The target is a colicin E3-like ribonuclease domain-containing protein from Bdelloidea, possibly a single domain of it.

Target sequence: MQPSESAVWTKLKPWRGAVKRDDAGDLYQWDYTHGDIEVYNSRGEHKGCIDPTTGAKTKPPVKGRKITV

Starting antibody Fv, numbered sequentially along each chain: VH: QVHLQQSGAELLRPGTSVKMSCKASGYTFTKYDIGWTKQRPGHGLEWIGDIYLSDGFTNYNEKFKGKATLTADKSSSTAYMQFSSLTSEDSAIYYCARRGKVNDDVLVYDYWGQGTSVTVSS VL: DIILTQDELSNPVTSGESVSISCRSSKSLLDNSGNTYLNWFLQRPGQSPQLLIYLLSNRYSGVSDRFSGSGSGTDFTLEISRVKAEDVGVYYCQQDLDFPFTFGGGTKLEIK

Structure prediction before any mutation:
Amino acid sequence: MQPSESAVWTKLKPWRGAVKRDDAGDLYQWDYTHGDIEVYNSRGEHKGCIDPTTGAKTKPPVKGRKITV
Amino acid sequence: QVHLQQSGAELLRPGTSVKMSCKASGYTFTKYDIGWTKQRPGHGLEWIGDIYLSDGFTNYNEKFKGKATLTADKSSSTAYMQFSSLTSEDSAIYYCARRGKVNDDVLVYDYWGQGTSVTVSS
Amino acid sequence: DIILTQDELSNPVTSGESVSISCRSSKSLLDNSGNTYLNWFLQRPGQSPQLLIYLLSNRYSGVSDRFSGSGSGTDFTLEISRVKAEDVGVYYCQQDLDFPFTFGGGTKLEIK
């Protein structure tokens, strides 16, 4: 699935580079390797992954995984 | 059509504060970020920060945290930047710019205000 | 912070010639999406910056096809063909891959 085909992804707001955000301040990054969406809280701490078709959680948080905020 | 009108030039003393404005027209104000940039004469451009106008979310360059405060008034379609504790290093031209949407995934600084000149002198 | 470095042009350019303006990044601006987050702006004397090129090579609406952007993940070029008087000013590269967003130091274009 390409990012443009995912309503879960296309509804998000661009933020920086390839990272998007929602109204609650959560941050989203498309995972081209696994075909799901990485989710981070507003502090850049990993919250797990979601399915790009349904938005359902697919993976738990990975300790210490972060993005720059 | 899209237009950003900035407030007029400021002549200020060290240790004071300034609040400058950026009035937007020609688009839906709350759908886009407004970013602020500093330019000193003979120097390049420095990004200060962005404010997302639907929810007030802000991102600051760490260099300007505690110095700059970005706010907005949705009813007047106006973004504001306040600088505190002014020094001569704050003498510069300050620009606001809209982060416009070129596709669903990408924003760019597509429209810029005319700039506000700030001079801090003893 | 991502540092963008721009070289000076050694001489004023003759009207009608082509010129290349370089920009180098301390970190790759190409990410896994396939996009390269490098933009170019022109600031004419006494004016605010204006967007020319976004995402490495895309001309912004209304920008002349005399402007062309290219590069790798860290080395970038803005080409200006058939240079005109209206092209005089300072050219800035800028990255929006990561915070803080940063600009290059600028490259001044003058016509002799």
């Amino acid at each position: 699935m390409q990012p443009s085909e995912s309503a879960v992804w296309t509804k998000l707001k661009p933020w920086r580079g390839a990272v998007k955000r929602d109204d609650a301040g959560d941050l989203y990054q498309w995972d081209y390797t696994h075909g799901d969406i990485e989710v981070y809280n507003s502090r850049g701490e990993h919250k797990g992954c979601i399915d790009p078709t349904t938005g359902a959680k697919t993976k738990p948080p990975v300790k210490g995984r972060k993005i720059t905020v | 059509q899209v237009h950003l009108q900035q407030s007029g030039a400021e002549l200020l003393r060290p240790g004071t504060s300034v609040k400058m404005s950026c009035k937007a027209s020609g688009y839906t104000f709350t759908k886009y970020d407004i970013g602020w940039t500093k330019q000193r004469p003979g120097h390049g451009l420095e990004w200060i920060g962005d404010i997302y106008l639907s929810d007030g979310f802000t991102n600051y360059n760490e260099k300007f945290k505690g110095k700059a405060t970005l706010t907005a008034d949705k009813s007047s379609s106006t973004a504001y930047m306040q600088f505190s504790s002014l020094t001569s290093e704050d003498s510069a031209i300050y620009y606001c710019a809209r982060r416009g949407k070129v596709n669903d995934d990408v924003l760019v600084y597509d429209y810029w205000g005319q700039g506000t000149s700030v001079t801090v002198s003893s | 912070d991502i540092i963008l470095t721009q070289d000076e042009l050694s001489n004023p350019v003759t009207s009608g010639e082509s010129v290349s303006i370089s920009c180098r990044s301390s970190k790759s601006l190409l990410d896994n999406s396939g996009n390269t987050y490098l933009n170019w702006f022109l600031q004419r004397p006494g004016q605010s910056p204006q967007l020319l090129i976004y995402l490495l090579s895309n001309r912004y609406s209304g920008v002349s096809d005399r402007f062309s952007g290219s590069g790798s993940g860290t080395d970038f070029t803005l080409e200006i063909s058939r240079v005109k008087a209206e092209d005089v000013g300072v050219y800035y590269c800028q990255q929006d891959l990561d915070f803080p967003f940063t600009f290059g130091g600028g490259t001044k274009l003058e016509i002799k």

All structures and binding outcomes here come from computational prediction, and none has been measured.

Light-chain S33N leaves the antibody a stronger predicted binder, and is kept. In CDR-L1, the serine packs against target Y32, whereas the longer asparagine reaches both Y32 and A18. Light-chain D31 also takes over from light-chain Y37 in hydrogen bonding to the target A18 backbone. The extra reach plausibly seats this loop better.

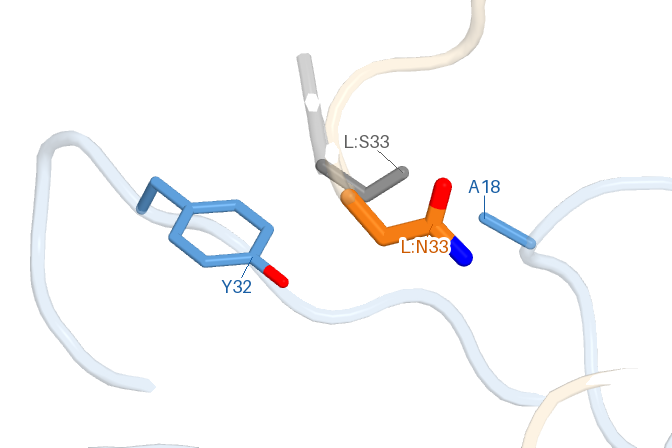
Light-chain S33N beside target A18 and Y32, with the old side chain gray, the new one orange and target residues blue. Throughout, dashed lines are the polar contacts of just the one model drawn; some don't hold up in repeat predictions, and the text doesn't count them.

Heavy-chain F57I + light-chain L97Y probably weakens binding, according to the prediction, and is dropped. Heavy-chain 57, in CDR-H2, moves from target S42 to W15, while light-chain 97, in CDR-L3, retains its backbone hydrogen bond to target R16. Hydrogen bonds to target W15 and A18 disappear elsewhere, but neither swap can be singled out.

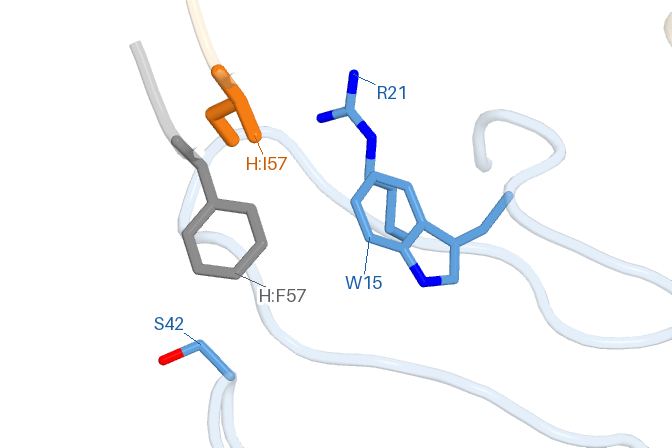
Heavy-chain F57I with target W15, R21 and S42.

The heavy-chain Y52Q + heavy-chain K101Q + light-chain D96I variant is predicted to outperform the best design so far, and replaces it. In CDR-H2, the tyrosine's contacts with target W15 and R21 give way to a glutamine hydrogen bond with K13. In CDR-H3, a lysine that grazes target T10 becomes a glutamine resting on P14. Light-chain 96 keeps its backbone bond to target G17. Removing a positive charge may suit this basic surface, though the swaps share the credit.

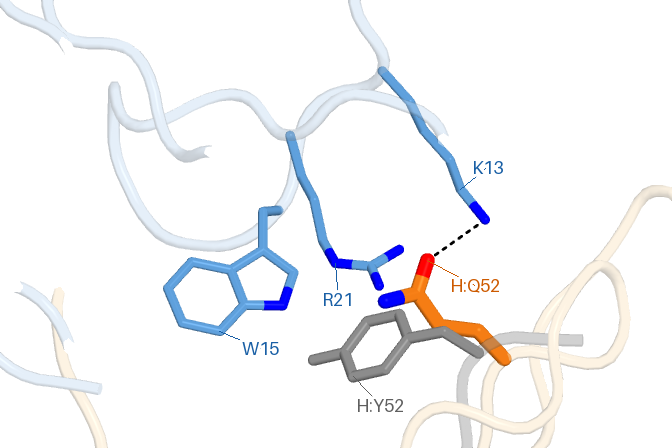
Heavy-chain Y52Q with target K13, W15 and R21.

Light-chain D31E + N33D has essentially no effect on predicted binding, and is not adopted. The glutamate loses the aspartate's packing on target A18, which light-chain Y37 now supplies, perhaps compensating. Light-chain 33 stays against target Y32 as either amide or acid.

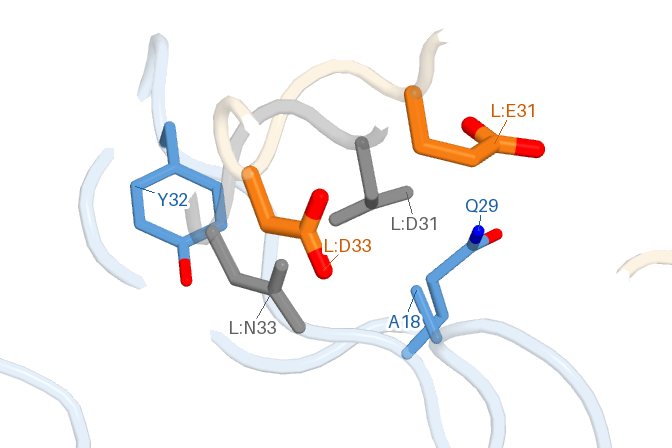
Light-chain D31E + N33D with target A18, Q29 and Y32.

With heavy-chain V106D, predicted affinity falls sharply, so the valine stays. This CDR-H3 residue only brushes target P14, and the aspartate finds no stable partner. Neighboring heavy-chain L107 also loses its packing on target K13. So light a contact hardly explains the drop, and the valine may instead support the loop's shape.

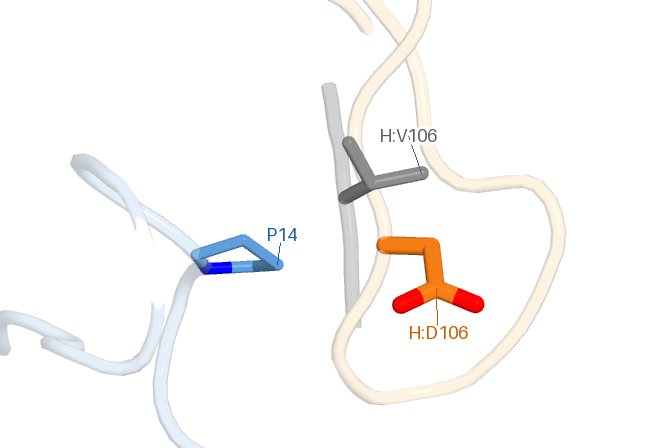
Heavy-chain V106D near target P14.

Heavy-chain N59I + heavy-chain Q101L + light-chain F99V gives a much worse predicted binder, and is discarded. Heavy-chain 59 still packs on target W15, but heavy-chain 101 retreats from P14. In CDR-L3, the small valine touches target R16, T68 and V69 yet misses W15, which the phenylalanine covers. Heavy-chain D104 also loses its backbone bond and salt bridge to target K20. Any of these losses could contribute.

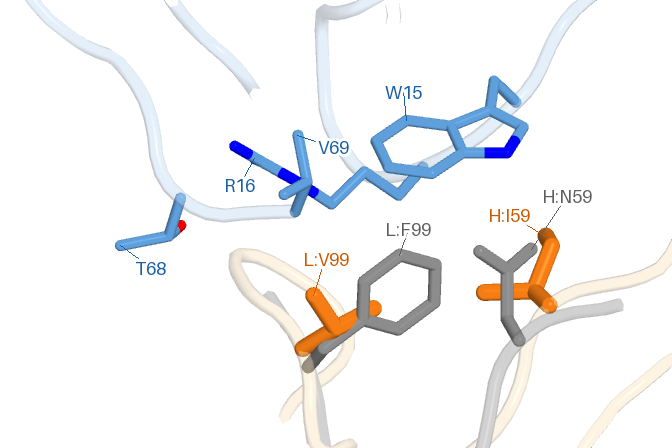
Light-chain F99V and heavy-chain N59I with target W15, R16, T68 and V69.

Heavy-chain D33G leaves an about equally good binder in the model, and is not retained. Glycine gives up this CDR-H1 position's salt bridge to target K13, but heavy-chain D55 forms one and heavy-chain S54 adds a hydrogen bond. The lysine appears able to change partners at little cost.

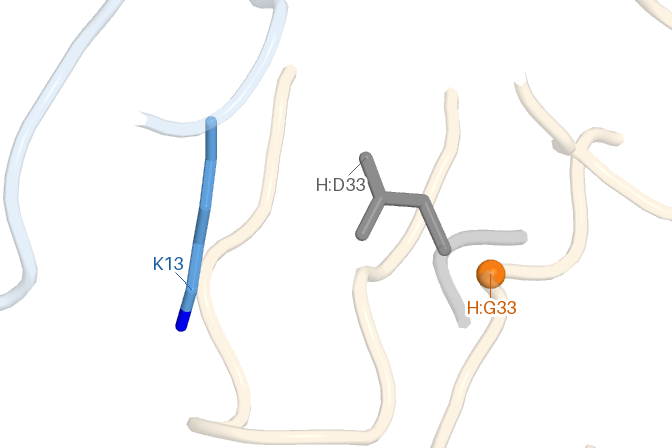
Heavy-chain D33G near target K13.

Heavy-chain F57I, now alone, probably improves binding in the prediction, and is carried forward. The ring at this stage lies on target W15 and R21, whereas isoleucine merely skims G25, and heavy-chain D55 loses its salt bridge to R21. These contacts do not explain the gain. The earlier loss may reflect light-chain L97Y or the different background.

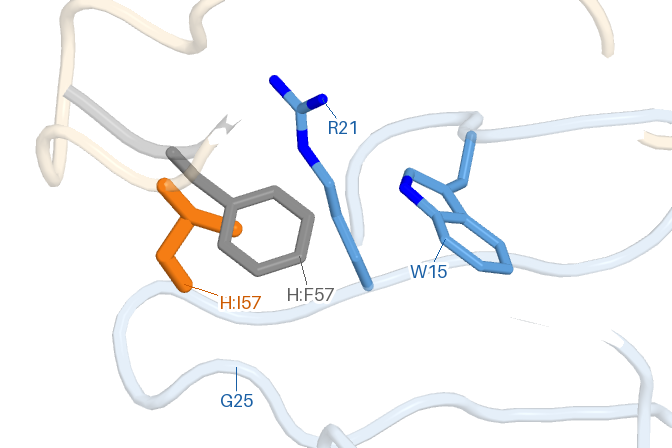
Heavy-chain F57I with target W15, R21 and G25.

The heavy-chain D104L + light-chain Y37R + light-chain D98Y variant is predicted to bind far more weakly than the best design so far, and is rejected. No reliable pose emerges. The swaps remove two acids that pair with target K20 and R16, along with a tyrosine that packs on and hydrogen bonds to G17. The resulting shift toward positive charge plausibly suits this basic patch poorly.

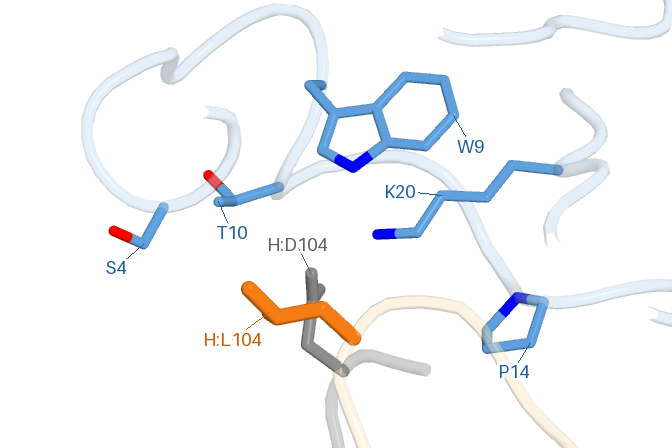
Heavy-chain D104L laid onto the earlier design's pose, with target S4, W9, T10, P14 and K20.

Heavy-chain D55N + L107A has a favorable effect on predicted binding, and both swaps are kept. In CDR-H2, the aspartate sits near the like charge of target D23, while the neutral asparagine hydrogen bonds to that residue's backbone. In CDR-H3, alanine surrenders most of the leucine's packing on target K13 and P14. Relief of repulsion is a plausible reason for the gain, although neither swap is tested alone.

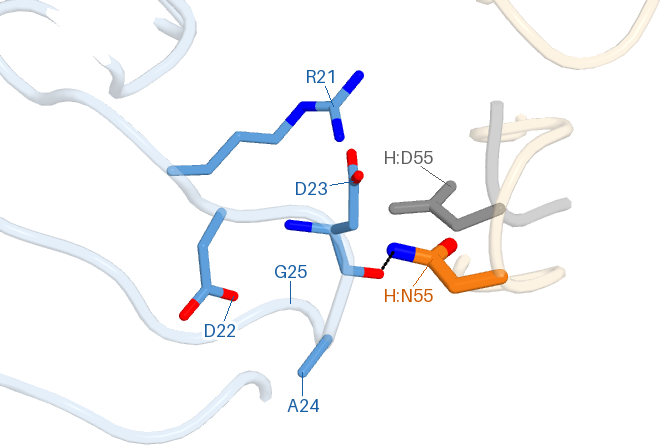
Heavy-chain D55N with target R21, D22, D23, A24 and G25.

With heavy-chain D104S + heavy-chain V106I + light-chain F99W, computed affinity falls, and none is kept. Serine preserves the backbone bond to target K20, adds another hydrogen bond there and touches T10. Isoleucine, like valine, only grazes target P14, and tryptophan covers the same W15, R16 and V69 as phenylalanine. However, light-chain D31 and N33 release target A18, possibly because the larger ring displaces the light chain.

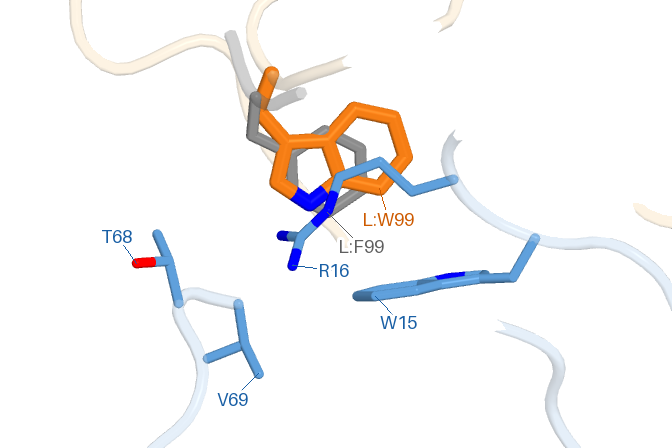
Light-chain F99W with target W15, R16, T68 and V69.

Heavy-chain D33N + light-chain Y37R yields a far worse predicted binder with no dependable pose, and is dropped. The aspartate's salt bridge, by now to target R21, is removed along with the tyrosine's hold on G17. Heavy-chain 33 tolerates glycine in an earlier background, and both variants carrying light-chain Y37R lose the pose. Suspicion therefore falls on placing arginine near target R16, though that swap is never isolated.

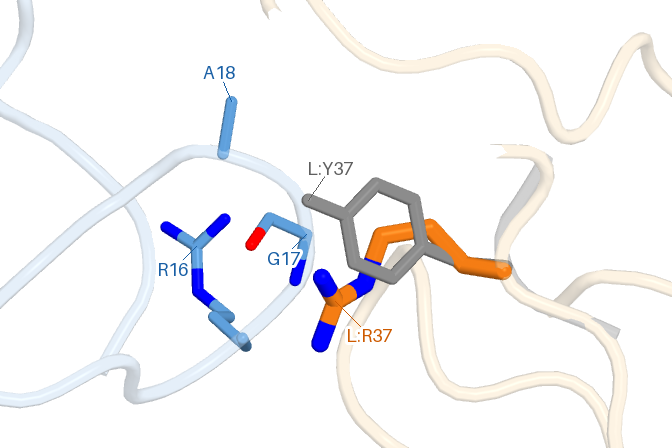
Light-chain Y37R laid onto the earlier design's pose, with target R16, G17 and A18.

Heavy-chain I57R leaves predicted binding about as strong, so isoleucine remains. Where isoleucine now packs on target S42, arginine hydrogen bonds to S42 and the A24 backbone and rests on G25. Packing on target W15 and V69 is lost elsewhere, which may cancel the new bonds.

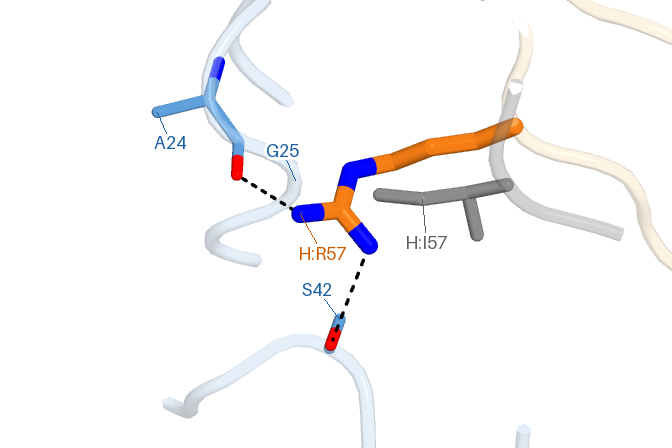
Heavy-chain I57R with target A24, G25 and S42.

Heavy-chain S54R + light-chain D31V + light-chain F99W is probably a worse binder by prediction, and is set aside. In CDR-H2, arginine turns a marginal contact into a salt bridge with target D23. Valine, however, cannot reproduce the aspartate's hydrogen bond to the target A18 backbone, and tryptophan reaches no new partner. Both variants containing light-chain F99W loosen the hold on A18, suggesting a shared cause without proving one.

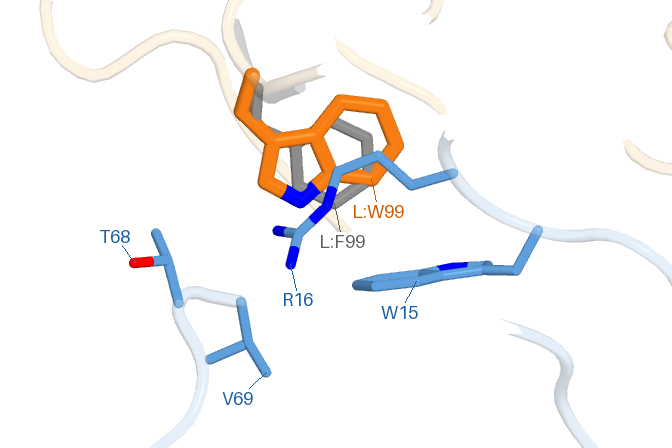
Light-chain F99W with target W15, R16, T68 and V69.

The heavy-chain V106P variant's modelled binding falls far below that of the best design so far, and valine is retained. The faint contact with target P14 vanishes and the pose shifts, costing heavy-chain Q101 its packing on P14 and breaking hydrogen bonds to K20 and A18. Proline restricts the backbone, so this result, like the one for aspartate, suggests a role in shaping CDR-H3.

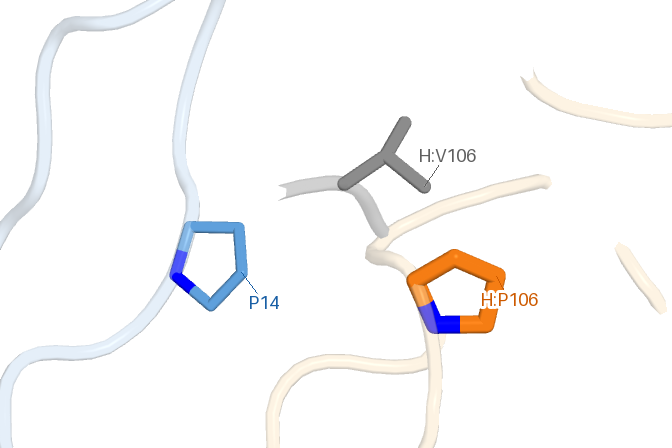
Heavy-chain V106P near target P14.

Heavy-chain I57L is neutral for predicted binding, and is not taken up. Leucine trades packing on target S42 for glancing contacts with A24, G25 and S42. With isoleucine, leucine and arginine comparable, this position appears permissive.

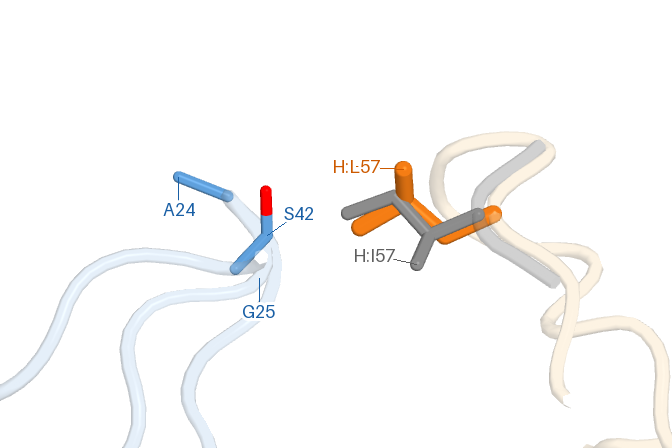
Heavy-chain I57L with target A24, G25 and S42.

The best design overall combines heavy-chain Y52Q + D55N + F57I + K101Q + L107A with light-chain S33N + D96I. It is predicted to bind far better than the starting antibody, through a confidently modelled interface.

Final sequence: VH: QVHLQQSGAELLRPGTSVKMSCKASGYTFTKYDIGWTKQRPGHGLEWIGDIQLSNGITNYNEKFKGKATLTADKSSSTAYMQFSSLTSEDSAIYYCARRGQVNDDVAVYDYWGQGTSVTVSS VL: DIILTQDELSNPVTSGESVSISCRSSKSLLDNNGNTYLNWFLQRPGQSPQLLIYLLSNRYSGVSDRFSGSGSGTDFTLEISRVKAEDVGVYYCQQILDFPFTFGGGTKLEIK

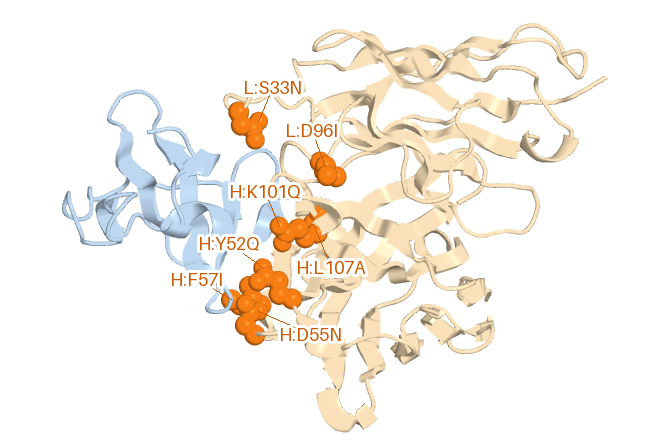
The final complex, with the target pale blue, the binder pale orange and side chains that differ from the start as orange spheres.

The predictions favor a binder that grips the target from P14 to R21, extensively through its backbone. Light-chain Y37, I96 and L97 hydrogen bond to target G17, light-chain D31 to A18, heavy-chain R99 to W15 and heavy-chain D104 to K20. Around these bonds, the preferred design places aromatic rings at light-chain 37, 99 and 101, with phenylalanine at 99 covering target W15 and R16. Acids at light-chain 98 and heavy-chain 33 meet target R16 and R21, although the latter acid appears dispensable.

Neutral amides are favored at light-chain 33, against target A18, and, on evidence from combined swaps, at heavy-chain 52, 55 and 101, facing target R21, D23 and P14. Heavy-chain 57 does best with isoleucine, leucine or arginine, and heavy-chain 106 with its original valine. The clearest swaps to avoid are aspartate and proline at heavy-chain 106. Less directly, the predictions also argue against arginine at light-chain 37, resizing light-chain F99, and stripping several acids from the surface that faces the target's basic residues.